# Side-chain replacements in a nanobody modelled against a DUF739 protein

The target was a DUF739 domain-containing protein from Selenomonas, possibly just one domain of it: MGAQFNYNKLKGRIVEKLGSQTALATQMGISAITLTQKLKGRVAFKNDEILHMSRILDIPSNDIPVYFFCNED

The starting nanobody, numbered sequentially along its chain, was: DVQLVESGGGLVHPGGSLRLSCAASGRTRGIAAMGWFRQAPGKDREFVAAISWSGGDTYYADSVQGRFTISRDNDKNSVYLQMNSLKPEDTAVYYCAAKVLVREDGEPIERLYWGRGTQVTVSS

Folding the sequences together gives this model.
Amino acid sequence: MGAQFNYNKLKGRIVEKLGSQTALATQMGISAITLTQKLKGRVAFKNDEILHMSRILDIPSNDIPVYFFCNED
Amino acid sequence: DVQLVESGGGLVHPGGSLRLSCAASGRTRGIAAMGWFRQAPGKDREFVAAISWSGGDTYYADSVQGRFTISRDNDKNSVYLQMNSLKPEDTAVYYCAAKVLVREDGEPIERLYWGRGTQVTVSS
């Protein structure tokens, strides 16, 4: 009954702020493959990764749920 | 599948308090986060609060910051929303949500599950 979760808004923010997902992976210290799997919903983001990404992407804490917990269709 | 059941809604006067509960059942092993959304008549559903399942980090919409507190009980697969200093603007159906990592055909995928909702009415 659940809908597949997607990170489309987060992907847009990544491109806006950094130009590529590879640039984000480098700043987070993870492989580009790992980040791609997380952005596909195949691997969950850890709590510290969410906070770290939010700082890199200039996402205020009150906007974090828009990127990581809301499912925009 | 995961089922979410909300309880604790009701009618309360402005300034009052309510405590919402949400229990998850079924295939709950992959829960990554749980939270609350609300929808008032004629409006879009909006985010209220969320808590990460490992680590317990909490997130709140600006409109409820300082008045609402989200908490969890991992042993009961439950999340709670303590709502204080309620205002008429808080009137809405409150929905529990869970983001769960599940396996489909051997592949993990995140899915978002919703409860049926519980009505909260703040009125004189």

Every structure and binding outcome here was computed, and none was measured.

## Leu101 to His and Arg111 to Asp

In the binder's CDR3 loop, Leu101 grazed target Gly41 and Arg42, while Arg111 lay against target Gly2 and Ala3 and hydrogen-bonded to the Gly2 backbone. The pair was flagged for a large predicted affinity loss against the template, meaning the best design so far, here the starting nanobody.

The mutant could not be placed reliably on the target. Aspartate cannot donate arginine's hydrogen bond, which may have mattered, but the replacements were not tested separately.

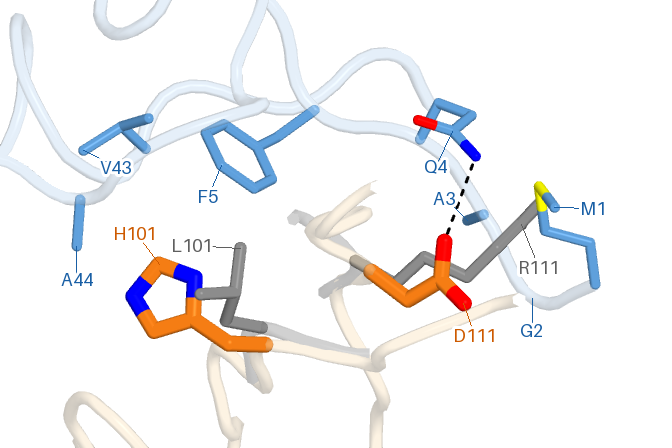
Arg111 to Asp and Leu101 to His near target Met1 through Phe5, Val43 and Ala44, with old side chains gray, new ones orange and target residues blue. Throughout, dashed lines are the polar contacts of just the one model drawn; a bond that most other predictions lack is treated as absent in the text.

## Glu110 to Asn

Glu110 in CDR3 paired its backbone with those of target Phe5 and Gly41, hydrogen-bonded to target Tyr7, and rested against Tyr7 and Gly41. As far as predicted binding went, asparagine was detrimental.

No dependable pose emerged. A shorter, neutral side chain probably could not reproduce glutamate's bond to the tyrosine.

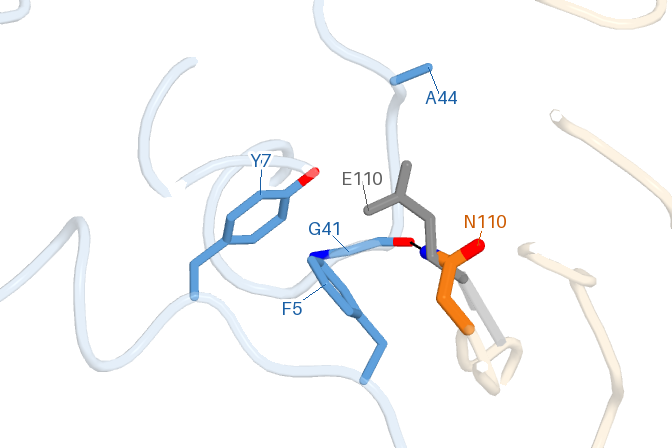
Glu110 to Asn beside target Phe5, Tyr7 and Gly41.

## Ala50 to Tyr and Glu110 to Thr

Ala50 in CDR2 touched target Phe69, and Glu110 held the hydrogen bonds just described. What these replacements did to modelled binding was weaken it.

The mutant's position was uncertain. Threonine may have fallen short of target Tyr7, or the bulky new tyrosine may have crowded Phe69.

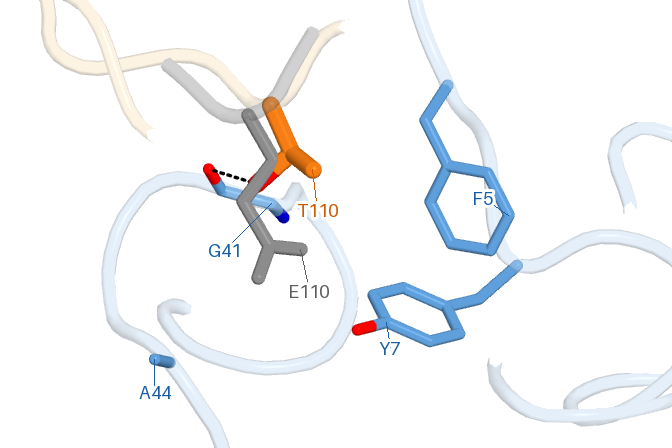
Glu110 to Thr beside target Phe5, Tyr7 and Gly41.

## Glu110 to Tyr

This mutant put an aromatic ring where the binder's glutamate had met target Phe5, Tyr7 and Gly41. Introducing it greatly decreased predicted affinity.

Again there was no trustworthy pose. Tyrosine has length but lacks glutamate's charge and flexibility. Together with asparagine, it suggested that the site needed a slender hydrogen-bond acceptor with enough reach.

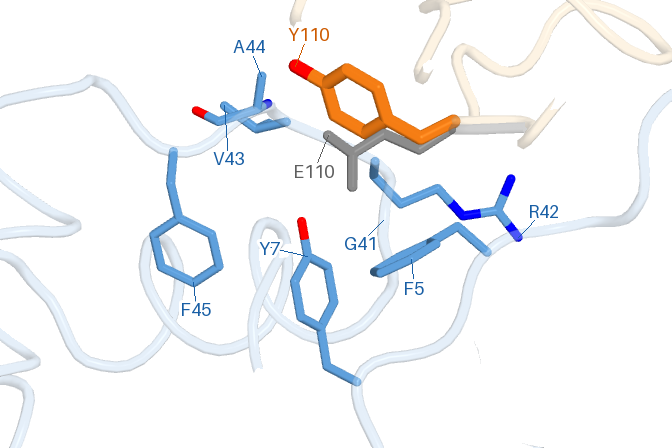
Glu110 to Tyr, overlaid on the template's pose, near target Phe5, Tyr7 and Gly41 through Phe45.

## Tyr59 to His

Tyr59 in CDR2 covered a hydrophobic patch formed by the target's helical residues Ile64, Pro65 and Phe69. In a word, the prediction for histidine was worse.

The complex was too uncertain to assign contacts. A smaller, more polar ring was presumably a poorer cover for this greasy surface.

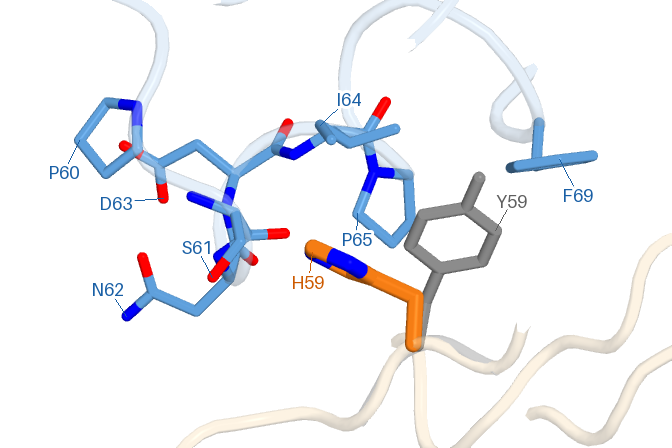
Tyr59 to His, overlaid on the template's pose, near target Ile64, Pro65 and Phe69.

## Tyr113 to Pro

Tyr113, at the end of CDR3, lay against target Met1 and Gly2. Proline here was flagged for a large predicted loss of affinity.

No reliable arrangement was found. Losing the broad aromatic face was a likely cause, and proline may also have distorted the binder's backbone.

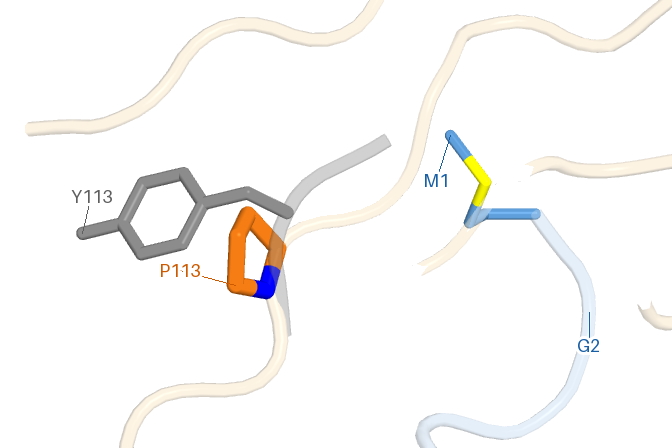
Tyr113 to Pro beside target Met1 and Gly2.

## Ser52 to Arg and Tyr59 to Ser

In CDR2, Ser52 hydrogen-bonded to target Asn47, and Tyr59 covered target Ile64, Pro65 and Phe69. For predicted binding, the combination was severely detrimental.

The mutant had no well-defined pose. Arginine may have been too long for the first site and serine too small and polar for the second, though their effects could not be separated.

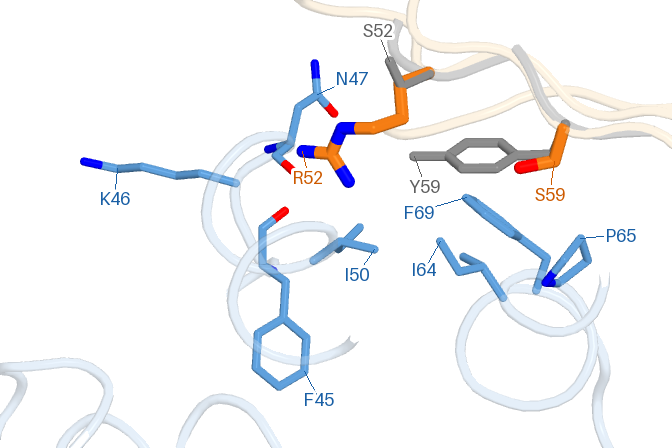
Tyr59 to Ser and Ser52 to Arg, overlaid on the template's pose, near target Asn47, Ile64, Pro65 and Phe69.

## Leu101 to Asp and Pro108 to Ile

Binder Leu101 brushed target Gly41 and Arg42, while Pro108, also in CDR3, leaned on Arg42 and hydrogen-bonded to it through its own backbone. These replacements weakened modelled binding sharply.

The placement was unreliable, so an acid near the target's arginine gave no evidence of a salt bridge. Either the added charge or the loss of proline's rigidity could have unsettled the loop.

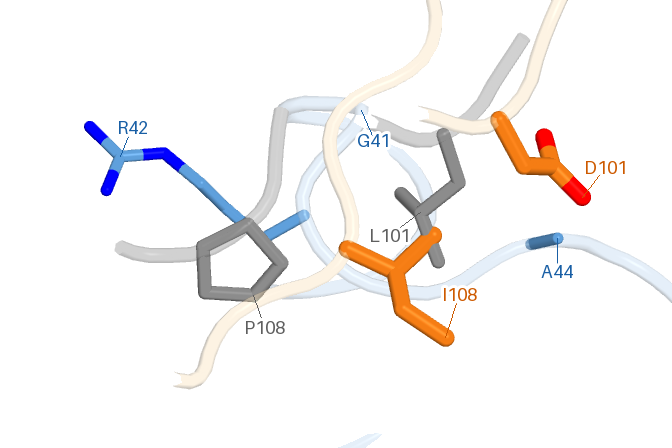
Pro108 to Ile and Leu101 to Asp near target Gly41, Arg42 and Ala44.

## Gly56 to Leu

Gly56 in CDR2 had only a marginal contact with target Asn47. Introducing leucine left predicted affinity about unchanged, and the template was retained.

The leucine found no lasting partner, although binder Ser54 gained a hydrogen bond to Asn47. The added bulk probably lay outside the interface.

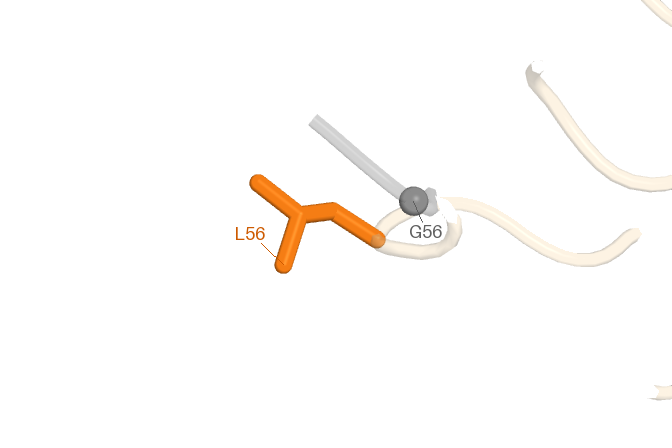
Gly56 to Leu, with no target residue close enough to be drawn.

## Ile109 to Leu

Ile109 in CDR3 nestled against target Gln4, Gly41 and Arg42. Summed up in a word, the predicted result was better, and this mutant became the template.

Leu109 kept only the Gln4 contact. Binder Pro108 also lost its hold on target Arg42, and binder Arg111 stopped packing against target Gly2. These losses did not explain the gain. Moving the side chain's branch away from the backbone may have let the loop settle more comfortably.

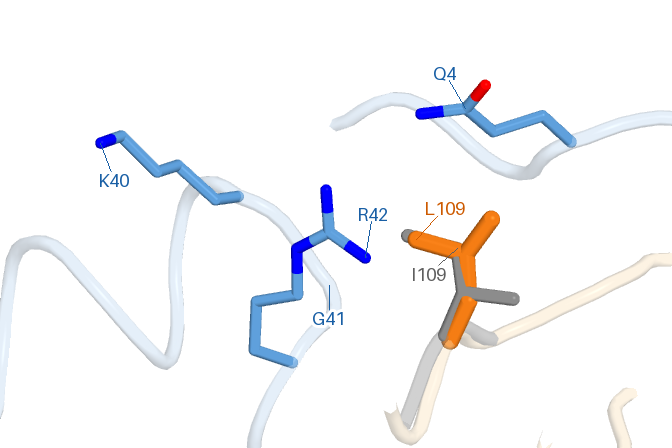
Ile109 to Leu near target Gln4, Lys40, Gly41 and Arg42.

## Asp57 to Tyr and Leu112 to Val

Asp57 in CDR2 skimmed target Asn47. Leu112 in CDR3 paired its backbone with that of target Ala3 and packed against target Phe5. The mutant was flagged for a predicted affinity loss.

Tyr57 reached target Asn47 and Leu51, and Val112 kept the Ala3 and Phe5 contacts. Binder Ser54 gained a backbone hydrogen bond to Asn47, and binder Pro108 returned to target Arg42. The added contacts left the loss unexplained, though the shorter valine may have fitted less snugly.

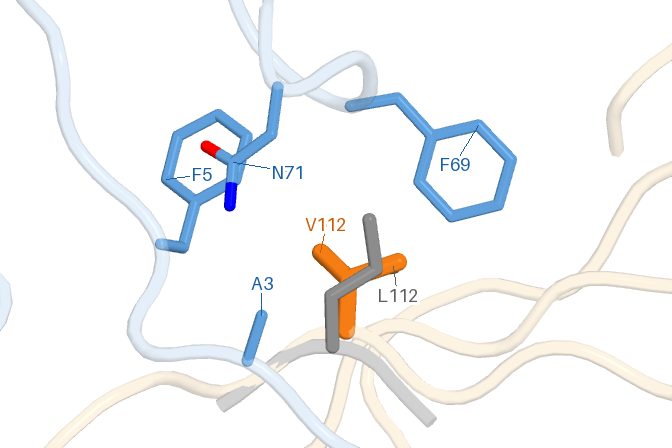
Leu112 to Val near target Ala3, Phe5, Phe69 and Asn71.

## Ala33 to Thr and Tyr59 to Phe

Ala33 in CDR1 touched target Phe69, and binder Tyr59 now rested on target Ile64 and Pro65. As far as computed binding went, the pair was beneficial, and both were carried forward.

Each new residue kept its predecessor's partners. Threonine may have filled more space beside Phe69, while phenylalanine, unlike histidine earlier, preserved a large nonpolar ring. Neither could be credited alone.

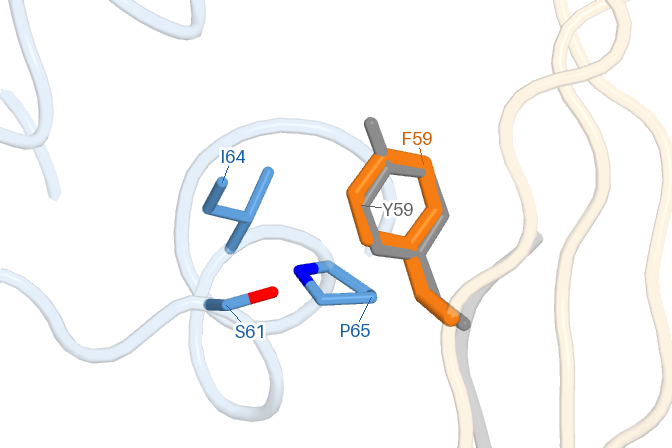
Tyr59 to Phe near target Ser61, Ile64 and Pro65.

## Tyr113 to Ser

The binder's Tyr113 still lay against target Met1 and Gly2. What serine did to predicted binding was weaken it greatly.

Ser113 made no persistent contact, and binder Leu112 lost a contact it had acquired with target Asn71. A new backbone hydrogen bond from binder Ser54 to target Asn47 did not compensate. Since serine and proline both fared badly, the missing ring was the simplest shared explanation.

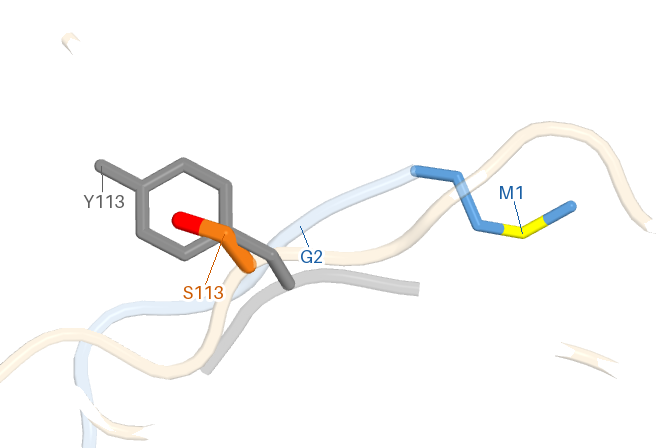
Tyr113 to Ser beside target Met1 and Gly2.

## Arg111 to Gln

In this template, binder Arg111 hydrogen-bonded to the backbone of target Gly2 and lay along Ala3 and Gln4. Introducing glutamine decreased predicted affinity.

Gln111 retained only the Ala3 contact. Binder Leu109 picked up target Arg42, while binder Leu112 lost target Asn71. Glutamine can donate hydrogen bonds, but probably lacked the reach to make this one.

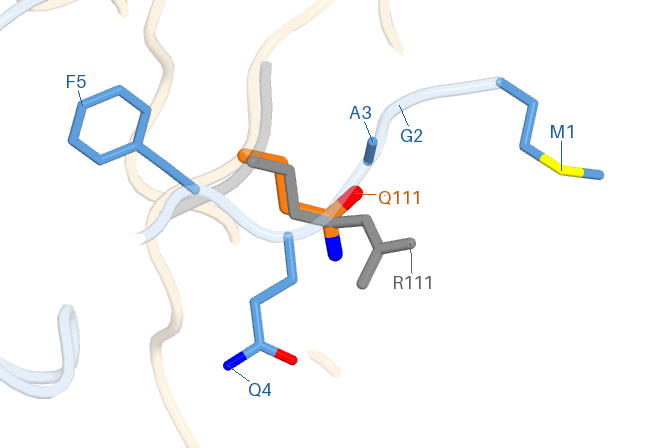
Arg111 to Gln alongside target Met1 through Phe5.

## Asp57 to Ser

Binder Asp57 was only loosely in touch with target Asn47. In a word, the prediction for serine was neutral, so the template stood.

Ser57 had no consistent contact with the target, suggesting that the aspartate had contributed little in this template.

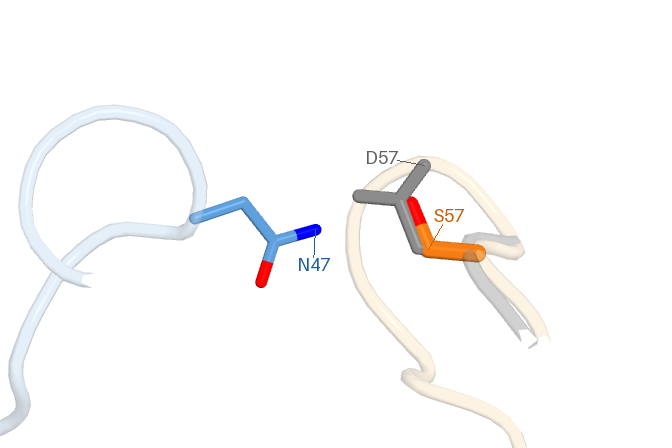
Asp57 to Ser near target Asn47.

## Thr33 to Met

Thr33 in CDR1 sat against target Phe69. Methionine was flagged for a predicted affinity gain, and the mutant became the template.

Met33 kept the same partner, while binder Arg111 lost its contact with target Gln4. A longer, flexible, sulfur-containing side chain probably fitted the aromatic ring more closely than threonine had.

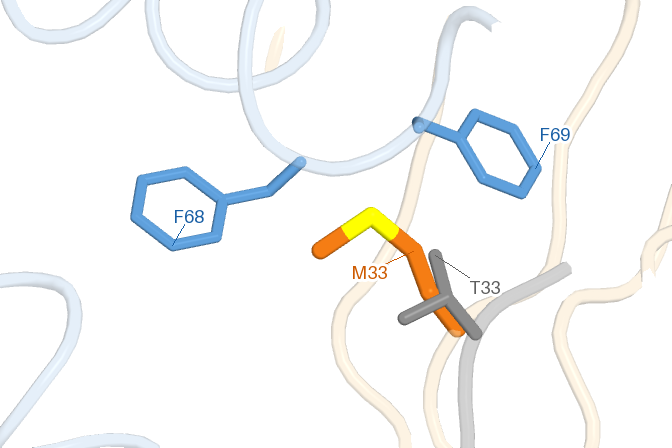
Thr33 to Met near target Phe68 and Phe69.

## Ala32 to Leu

Ala32 in CDR1 had no regular contact with the target. For modelled binding, leucine was beneficial, and it was carried forward.

Leu32 reached Ala44 in a target loop. The extra length likely buried more nonpolar surface, which leucine at binder position 56, with no partner in reach, had not done.

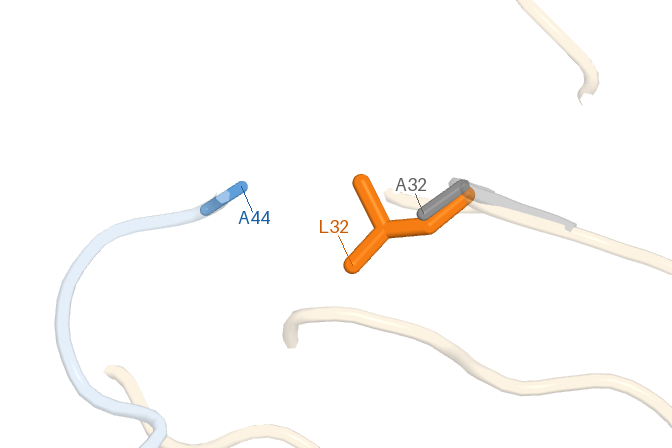
Ala32 to Leu beside target Ala44.

## Gly35 to Ser

Gly35 in CDR1 lay at the edge of contact with target Phe69. Serine weakened predicted binding greatly, and the template was kept.

Ser35 made no stable contact. Binder Phe37 lost target Phe69, and binder Tyr60 and Gln65 lost their hydrogen bonds to target Asn62. Meanwhile binder Phe59 met Phe69, binder Asp62 bonded to Asn62, and the backbone of binder Ser54 bonded to target Asn47. This reshuffling suggested that even a small side chain intruded on the space around Phe69 and shifted the interface.

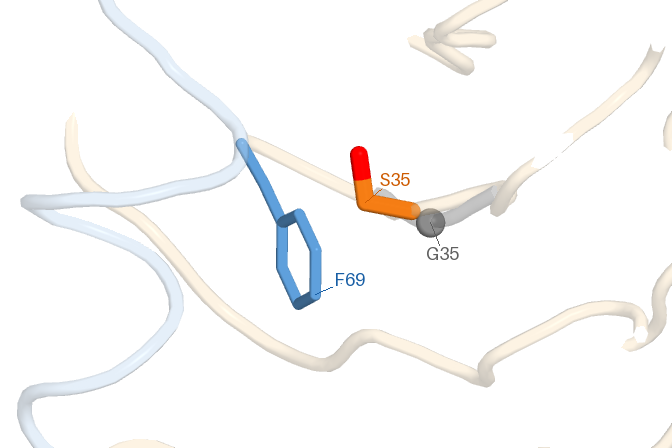
Gly35 to Ser near target Phe69.

## The resulting design

The best design carried Ala32 to Leu, Ala33 to Met, Tyr59 to Phe and Ile109 to Leu. Its interface was modelled with confidence, and it was predicted to bind far better than the starting nanobody.

Its sequence was: DVQLVESGGGLVHPGGSLRLSCAASGRTRGILMMGWFRQAPGKDREFVAAISWSGGDTFYADSVQGRFTISRDNDKNSVYLQMNSLKPEDTAVYYCAAKVLVREDGEPLERLYWGRGTQVTVSS

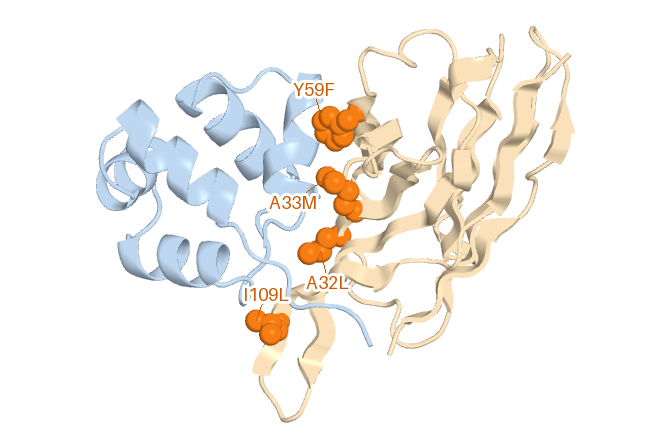
The whole final complex, with the target pale blue, the binder pale orange and the side chains that differ from the start shown as orange spheres.

## What the predictions favored

Target Phe69 anchored a hydrophobic region, surrounded in the final model by binder Met33, Phe37, Ala50, Ala97, Lys99 and Leu112. The predictions favored a flexible nonpolar side chain at binder position 33, with glycine left at 35. Nearby, they favored leucine at 32 to reach target Ala44 and a large, nonpolar aromatic ring at 59 over target Ile64 and Pro65.

The target's N-terminal stretch was held by CDR3, partly through backbone pairing at binder positions 110 and 112. Here the predictions favored glutamate at 110 for target Tyr7, arginine at 111 for the target's Gly2 backbone, tyrosine at 113 against target Met1 and Gly2, and leucine at 109. Binder Lys99 also bonded to target Tyr7 and the Phe68 backbone, but was never varied.

Binder positions 56 and 57 offered little in the single replacements tried. The changes to avoid, by these predictions, were shortening Glu110 or Arg111, putting a ring at 110, removing the aromatic ring at 113, making 59 smaller and more polar, and crowding target Phe69 from position 35.